Researcher: The target is a haloacid dehalogenase-like hydrolase from Clostridium, and the sequence may cover only one domain of it.
Target sequence: MTDLKLAIFDMDGLMFDTEKIMHNAYMEAGNLYNYKFDDSVFAKTTGASSKRRNKILIDTFGKDFPLEKVLSYKEKKFKDTIHKYGVPIKPGLIELMDFFKENKIKIAVASSSKRSIVEYNVCHAGVYDDIDYIISGEELKESKPNPEIFLKPCEFFNINTDNAIVMEDSTNGIIAAIRAHIKPIWIPDLIQIPDDVKDKLFAQARDLSQVIDIVKNKFK
Starting binder: MPIPERNLRGLPILEIHEAIIEEARRRLGTDDKPEIREEARRIAEELYRAGSITEAQYEYFRALFSIRRGDEELRRELYERFRHLLQ

Predicted starting complex, target first:
């Protein structure tokens, strides 16, 4: 069995229950401007960078889609929700981070969100000091499902991809991990992934706490 | 202009945050995370002493960079104090 040296977390819908808030904000914006956001749209946009998401929305709703107005409304609604209720932490995150630290496993966060948003969320949630490396997809030319975002932490720590895992909730994120040759662990959030993608998973967990047992059983 | 000589008072708080983190990464020449947070605290203080950010903005960053696990009540309190900056 291989040693685990690096654990790579996606942020939204994985560390924090922010995808639910984001989806609700989009649905509200869509209702306001008479465009229906449904699971087929979210399946394509979840885990994508801002550039890729914008293209998907225009391709889906057409050239007359009021993209900037929808994004502005969604951003305001998302921020208002976070300000009112806080950044909701997913079950098992704290326990899993403690496990990685106790076993000297590096922790990285790799997110399609802007760097400033990632920094804000991890600081506000109180887990900033637990994270060894942060990368935002906006710092890179290519977005998920391109593997670059998951390769960067491996390069930074000089750790082989065989000694790392990716924890993700989205199709785009799981495909990015597969393309990076990094073991993908799927933790379902709001959107299912295709069966042919499921066939390539290293493991599936109901929540982050189950990753502890997966790691104990599959790594040295 | 180099930070802290820039006047940042009029920027959204997240843009100020981004500028602080960028400067910390530049000064340290690394993405080594524990040192970036300590340098970010120093940069926020420098900006305040130079008049580049307001006292309220400085207090926000001090609080934000100090939050730790288990500080749920403090997180809620700081959120309430600084809602006007998070617009």
């Amino acid at each position: 069995m291989t040693d685990l040296k690096l654990a790579i977390f996606d942020m939204d819908g994985l560390m924090f229950d922010t995808e639910k808030i984001m989806h609700n904000a989009y649905m509200e914006a869509g209702n306001l401007y008479n465009y229906k956001f449904d699971d087929s749209v979210f399946a394509k946009t979840t885990g994508a960078s801002s550039k890729r998401r914008n293209k998907i929305l225009i391709d889906t709703f057409g050239k007359d889609f009021p993209l900037e107005k929808v994004l502005s409304y969604k951003e305001k609604k998302f921020k208002d929700t976070i300000h009112k209720y806080g950044v909701p932490i997913k079950p098992g995150l704290i326990e899993l981070m403690d496990f990685f630290k106790e076993n000297k496993i590096k922790i990285a966060v790799a997110s399609s969100s802007k760097r400033s948003i990632v920094e804000y969320n991890v600081c506000h949630a109180g887990v900033y000091d637990d994270i060894d490396y942060i990368i935002s997809g906006e710092e890179l030319k290519e977005s998920k499902p391109n593997p670059e975002i998951f390769l960067k932490p491996c390069e930074f720590f000089n750790i082989n991809t065989d000694n790392a895992i990716v924890m993700e909730d989205s199709t785009n994120g799981i495909i990015a991990a597969i393309r990076a040759h990094i073991k993908p662990i799927w933790i379902p959030d709001l959107i299912q992934i295709p069966d042919d993608v499921k066939d390539k998973l290293f493991a599936q967990a109901r929540d982050l706490s189950q990753v502890i047992d997966i790691v104990k059983n599959k790594f040295k | 202009m180099p930070i802290p000589e820039r006047n940042l008072r009029g920027l959204p708080i997240l843009e100020i945050h981004e500028a602080i983190i960028e400067e910390a990464r530049r000064r340290l020449g690394t993405d080594d995370k524990p040192e970036i947070r300590e340098e970010a605290r120093r940069i926020a203080e420098e900006l305040y002493r130079a008049g580049s950010i307001t006292e309220a903005q400085y207090e926000y960053f001090r609080a934000l960079f100090s939050i730790r696990r288990g500080d749920e009540e403090l997180r809620r309190e700081l959120y309430e104090r600084f809602r006007h900056l998070l617009q």
All the structures and outcomes we discuss are computed; no binder here has been made or tested, and every effect on binding is a prediction.

Researcher: Position 18 is on the binder's helix 1. What does E18D do?

Modeller: It ranks about the same, so the starting design stays the running best. E18 packs against the target's S116. D18 keeps that contact, adds a hydrogen bond to S116 and forms a salt bridge with the target's K114. The contacts don't explain why these additions bring no clear predicted gain.

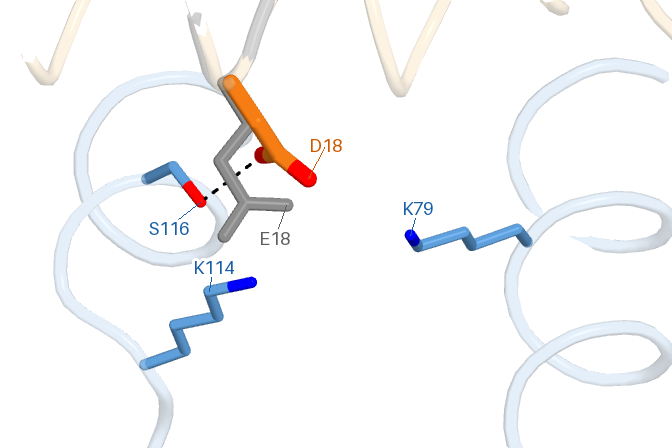
E18D, with the old side chain in gray, the new one in orange and the target's K79, K114 and S116 in blue. In every panel, a dashed line is a polar contact in that particular model; the text goes by what most predictions agree on, which may be fewer bonds.

Researcher: The next round combines L14I on helix 1, D32P in a loop, R37F on helix 2 and R69Q in a later loop. How does it fare?

Modeller: It ranks worse, and the starting design remains the running best. There, L14 packs on the target's K79 and Y120, and D32 has almost no contact. R37 packs on Y128 and pairs with D129, while R69 reaches I94, bonds to G126 through its backbone and forms salt bridges with D98 and D130. The variant has no reliable predicted pose, so its new contacts can't be read. Losing two positive charges that face target aspartates is a likely factor, but the four replacements can't be separated.

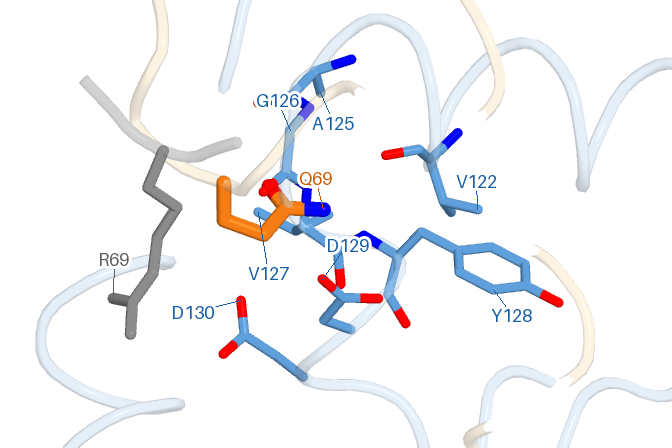
R69Q near the target's V122, A125, G126, V127, Y128, D129 and D130.

Researcher: What about I67W, in the loop after helix 3?

Modeller: Predicted affinity is essentially unchanged, and the running best stands. I67 packs on the target's H124; W67 keeps that and spreads onto A125 and G126. Nearby, Y79 trades contact with K84 for G86. The larger ring probably covers more surface without improving the fit overall.

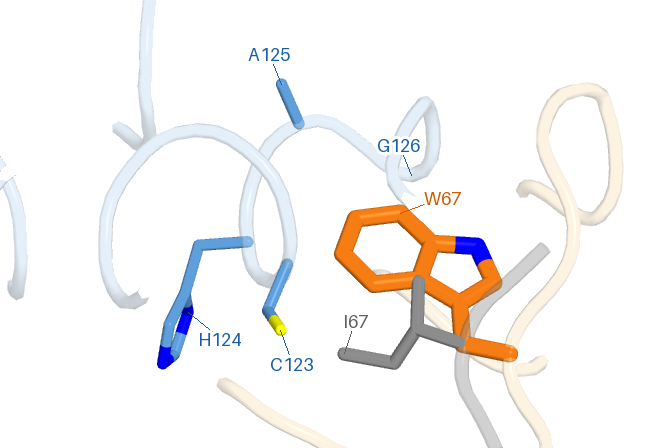
I67W beside the target's C123, H124, A125 and G126.

Researcher: Now four together: E18I on helix 1, I67P and R68N in the loop, and R75L on helix 4. What is the outcome?

Modeller: This set is expected to reduce affinity, so it isn't carried forward. In the running best, E18 touches the target's S116, I67 touches H124, and R68 is barely in contact. R75 packs on H124 and hydrogen-bonds to its backbone. No dependable pose emerges for the variant. Leucine's side chain can't make R75's hydrogen bond, which may contribute, but no single replacement can be blamed.

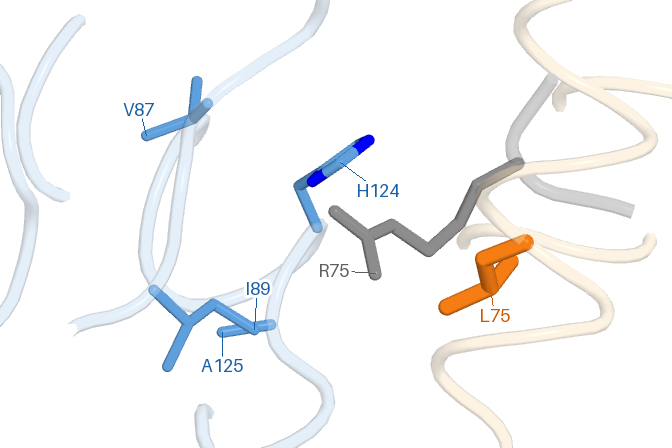
R75L near the target's V87, I89, H124 and A125.

Researcher: Next come I21F on helix 1 and Y60F on helix 3. What happens with both in place?

Modeller: The pair ranks far better and becomes the running best. I21 packs only on the target's E119, whereas F21 also reaches C123 and Y128. At 60, tyrosine barely meets Y120, while phenylalanine packs on it. R25 also switches its salt bridge from E139 to E119. The larger ring at 21 probably fills its site better, though the two replacements are never separated.

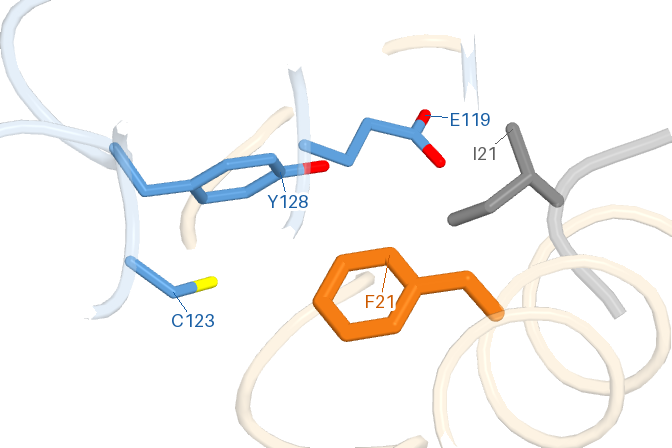
I21F beside the target's E119, C123 and Y128.

Researcher: Starting from that design, what do L14Y and F21Y do, both on helix 1?

Modeller: Together they are predicted to destabilize the complex, and the running best is unchanged. L14 packs on the target's Y120, but Y14 turns to K79 and H83 instead. Y21 keeps E119 and Y128 but loses C123. Tyrosine's added polar hydroxyl may suit position 21 poorly, though the round can't say which replacement matters more.

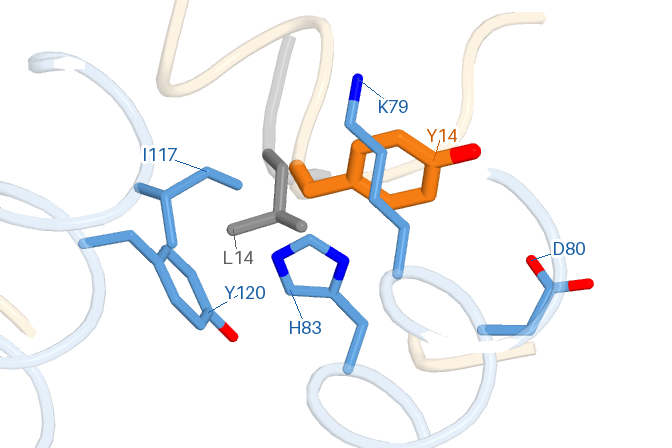
L14Y among the target's K79, D80, H83, I117 and Y120.

Researcher: And a wider change along helix 1: L14Y, H17L, E18V and F21Q?

Modeller: It ranks worse than the running best, which is kept. Y14 holds the target's Y120 and adds S116 and I117. L17 keeps H17's contacts with E119 and Y120, and V18 still touches S116. Q21 gains a hydrogen bond to E119 but gives up C123 and Y128. Swapping an aromatic ring for a polar chain there may be costly, but the effect belongs to all four replacements.

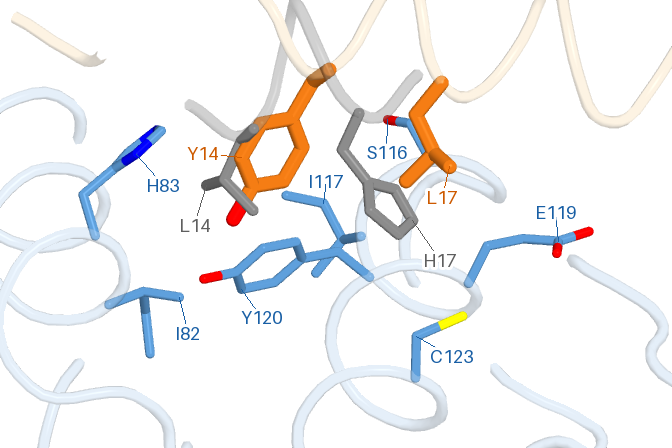
L14Y and H17L near the target's I82, H83, S116, I117, E119, Y120 and C123.

Researcher: Position 75 on helix 4 comes up again, this time alone. What does R75M do?

Modeller: Predicted affinity falls, and the running best stays. R75 packs on the target's I89, H124 and A125; M75 keeps the first two and loses A125. New contacts from I36 to Y128 and from I67 to H124 don't make up for it. Losing arginine's positive charge is one possible reason.

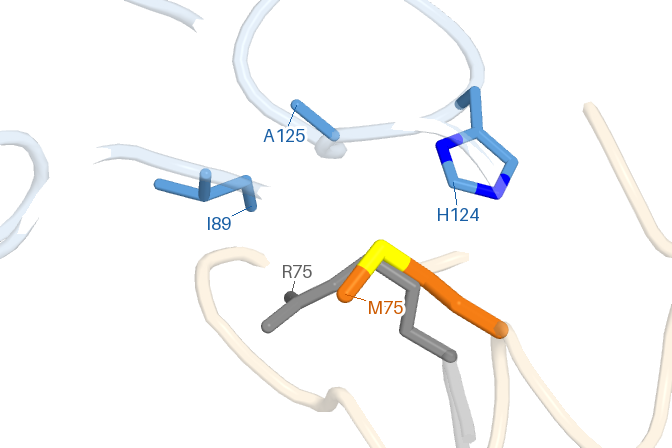
R75M beside the target's I89, H124 and A125.

Researcher: What about G70N, in the loop next to R69?

Modeller: This replacement also ranks worse, so G70 is retained. G70 barely meets the target's I94, and N70 has no steady contact at all. The differences lie around it: R69 no longer packs on D98 and D130, and R75 leaves I89, while I67 gains H124 and Y79 gains H83. A side chain where glycine has none may disturb the loop.

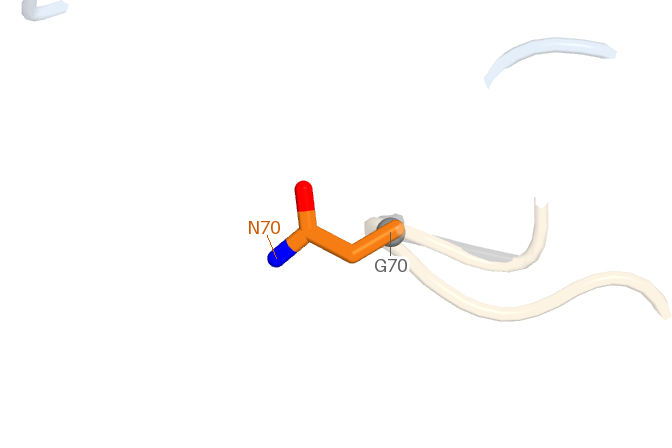
G70N, with no target residue close enough to be drawn.

Researcher: Does R75H behave differently from the methionine version?

Modeller: No, it too is expected to reduce affinity, leaving the running best in place. H75 packs on the target's G86 and H124 and hydrogen-bonds to H124, but loses I89 and A125. Y79 shifts as well, gaining H83 and K84 while losing G86 and its hydrogen bond to Y120. Histidine is shorter than arginine, which probably limits its reach.

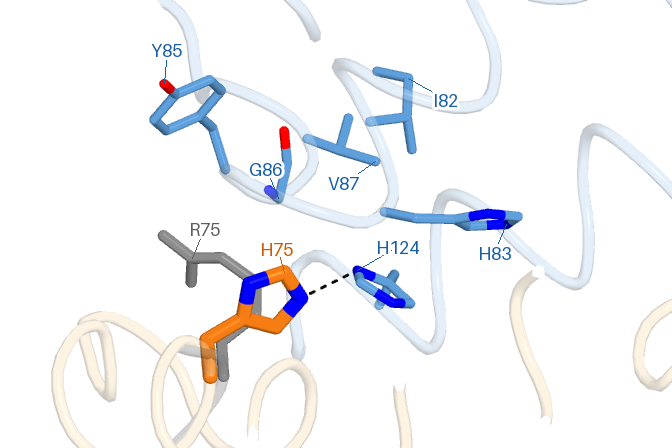
R75H among the target's I82, H83, Y85, G86, V87 and H124.

Researcher: Back on helix 1, what does F21K do by itself?

Modeller: It ranks far worse, and F21 stays. F21 packs on the target's E119, C123 and Y128; with lysine, the prediction offers no trustworthy pose. E119 could in principle attract the new positive charge, but a charged, non-aromatic chain is probably a poor substitute beside C123 and Y128.

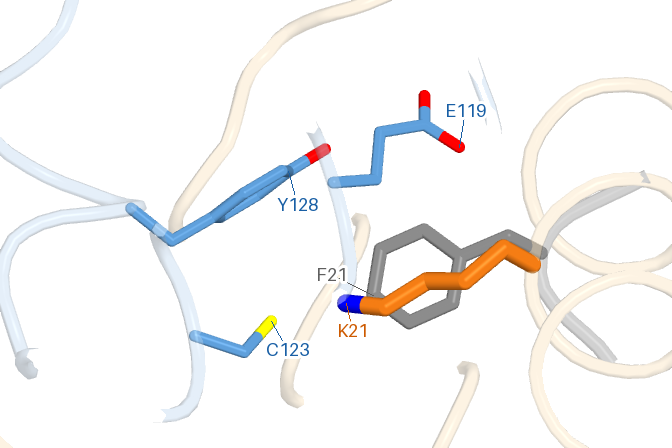
F21K near the target's E119, C123 and Y128.

Researcher: And R69I, also on its own?

Modeller: Predicted affinity drops by a large margin, so R69 is kept. R69 forms salt bridges with the target's D98 and D130, packs on M97, D98, K101, V127 and D130, and bonds to G126 backbone to backbone. No reliable pose is found for I69. Isoleucine has no charge to offer the two aspartates, the likeliest reason for the loss.

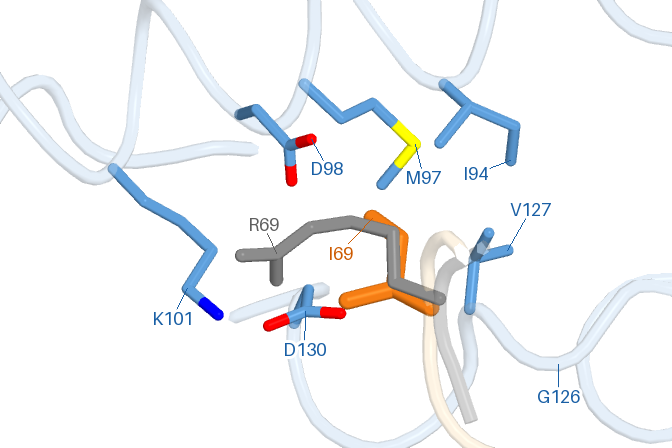
R69I near the target's I94, M97, D98, K101, G126, V127 and D130.

Researcher: What does K33P do, in the loop between helices 1 and 2?

Modeller: It makes no clear difference to the ranking, and the running best carries on as it is. K33 packs on the target's Y128 and I134. P33 keeps Y128 and exchanges I134 for I131 and D132. With the Y128 contact intact, lysine's charge is probably not essential here.

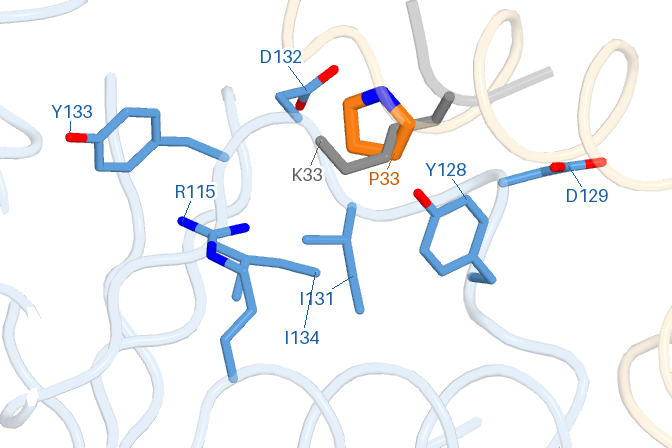
K33P near the target's R115, Y128, D129, I131, D132, Y133 and I134.

Researcher: On helix 4, what follows from Y79A?

Modeller: It ranks better and becomes the running best. That is surprising from the contacts at 79 alone: Y79 packs on the target's G86 and H124 and hydrogen-bonds to Y120, while A79 barely meets K84. Elsewhere, R75's side chain gains hydrogen bonds to the backbones of V87 and H124, and I36 reaches Y128. The smaller side chain may leave R75 freer to make those bonds.

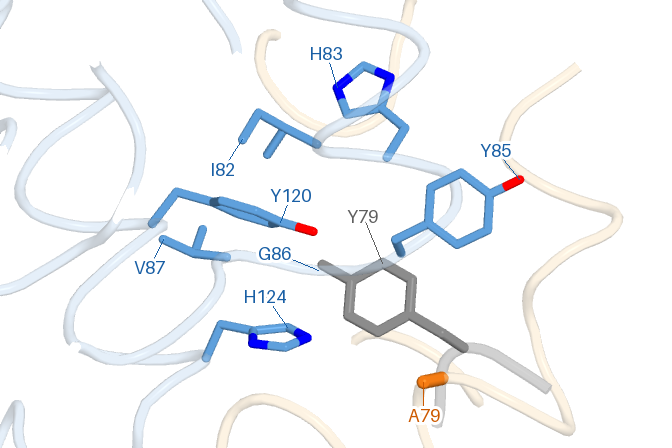
Y79A among the target's I82, H83, Y85, G86, V87, Y120 and H124.

Researcher: Next is a set of four: L8F in the first loop, H17F on helix 1, D32R in a loop and R41L on helix 2. How does it rank?

Modeller: The set is predicted to stabilize the complex, and it becomes the running best. Positions 8, 32 and 41 have no steady target contact before or after. F17 keeps H17's packing on the target's E119 and Y120 and adds C123. R75 gains packing and a hydrogen bond to H124, though R69 loses its salt bridge with D130. A nonpolar ring at 17 probably suits Y120 and C123, but the gain can't be assigned to it alone.

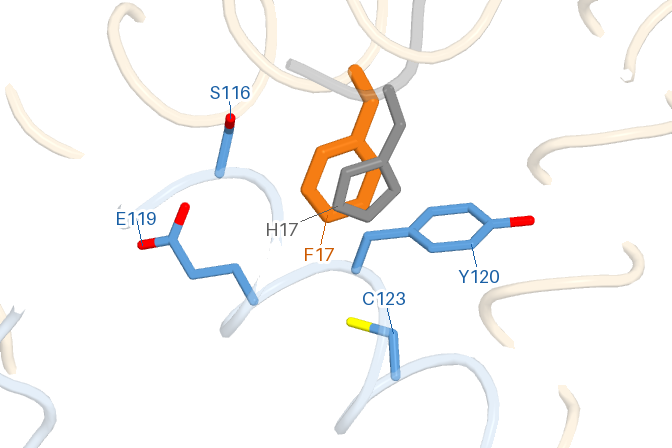
H17F beside the target's S116, E119, Y120 and C123.

Researcher: From there, what do E18H and F21W do together on helix 1?

Modeller: They rank worse, so the running best holds. H18 still packs on the target's S116. W21 looks well placed, touching E119, C123 and Y128 with a hydrogen bond to E119, yet other contacts go: F65 with C123, G70 with A125, and R75's bond to the backbone of V87. Tryptophan's bulk may disturb its neighbors, though E18H could share the blame.

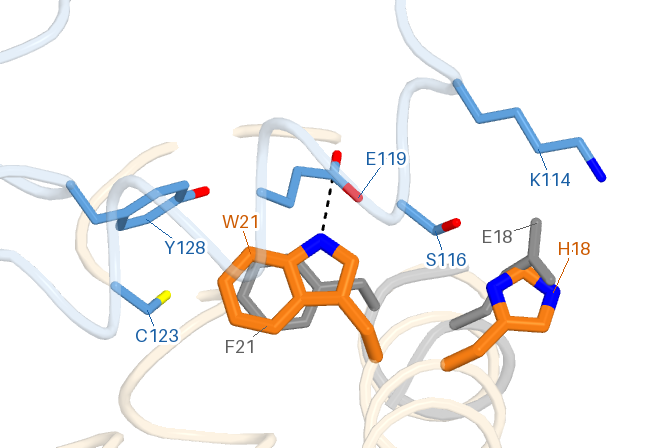
F21W and E18H near the target's K114, S116, E119, C123 and Y128.

Researcher: What about F17H on helix 1, K33R and R69E in loops, and L86F near the end of the chain?

Modeller: Predicted affinity falls sharply, and none of the four is carried forward. H17 loses the target's C123. R33 keeps Y128 and I134 but lies near the like-charged R115. E69 replaces a salt bridge with D98 by like charges near D98 and D130. F86 still packs on H83 and adds Y120, but the backbone hydrogen bond to H83 is gone. Repulsion at 69 is a plausible contributor, not an isolated cause.

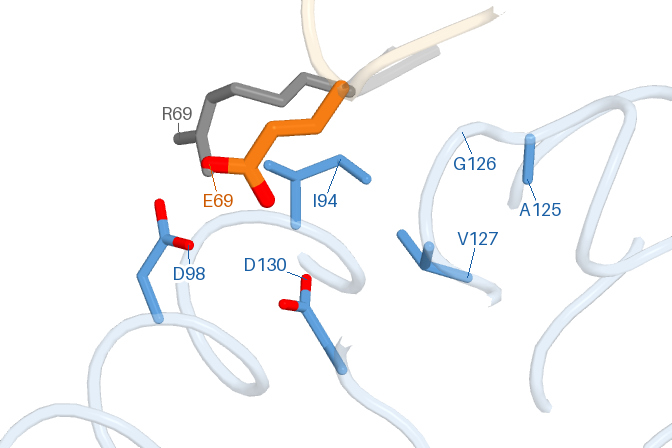
R69E near the target's I94, D98, A125, G126, V127 and D130.

Researcher: And F21M alone?

Modeller: It is expected to reduce affinity, and the running best stays. F21 packs on the target's E119 and Y128; M21 keeps only Y128. R69 regains a salt bridge with D130, but its backbone bond to G126 disappears, as does G70's to A125. Methionine is nonpolar but not aromatic, so the ring itself probably matters.

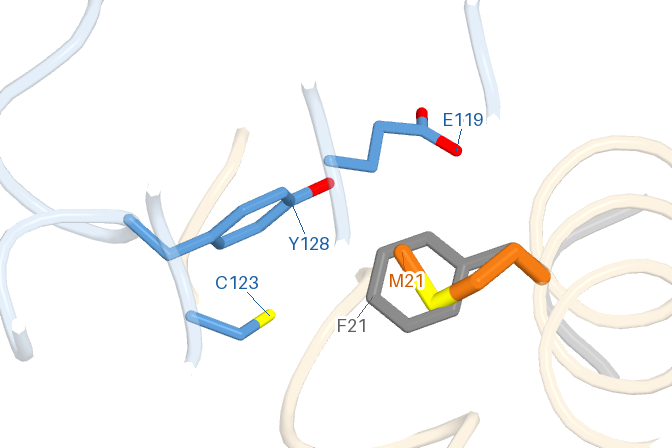
F21M beside the target's E119, C123 and Y128.

Researcher: Which design is best overall, then?

Modeller: The one completed by L8F, H17F, D32R and R41L, which also carries I21F, Y60F and Y79A. It ranks far better than the starting design.
Best design: MPIPERNFRGLPILEIFEAIFEEARRRLGTDRKPEIREEALRIAEELYRAGSITEAQYEFFRALFSIRRGDEELRRELAERFRHLLQ

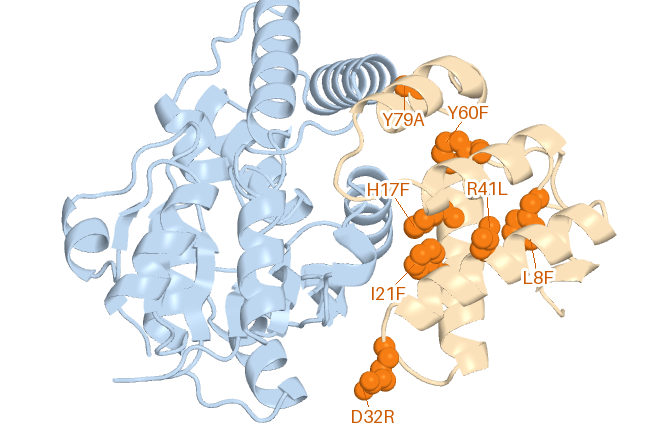
The whole complex, target pale blue and binder pale orange, with side chains that differ from the start as orange spheres.

Researcher: What does this target want from a binder?

Modeller: The predictions favor a nonpolar, aromatic face on helix 1 and arginines at the loop and helix 4. At 21, phenylalanine is preferred beside the target's E119 and Y128: lysine and methionine each lose alone, and tyrosine, glutamine and tryptophan lose in combinations. Phenylalanine at 17 and 60, facing Y120, arrives only in successful groups, so its own share is unknown.

Position 69 wants a positive charge for D98. Isoleucine alone is far worse, and the sets containing glutamine or glutamate also lose. R75 is best kept, since methionine and histidine each rank worse and leucine falls within a losing set. G70 is best left as glycine, and 79 does better with small alanine than with tyrosine.

Some sites look more forgiving: E18D, I67W and K33P each change little, though the first two are tried only in the starting design. What to avoid, on these predictions, is a charged or non-aromatic side chain at 21, a neutral or negative one at 69, and the assumption that more contacts at one position mean a better design.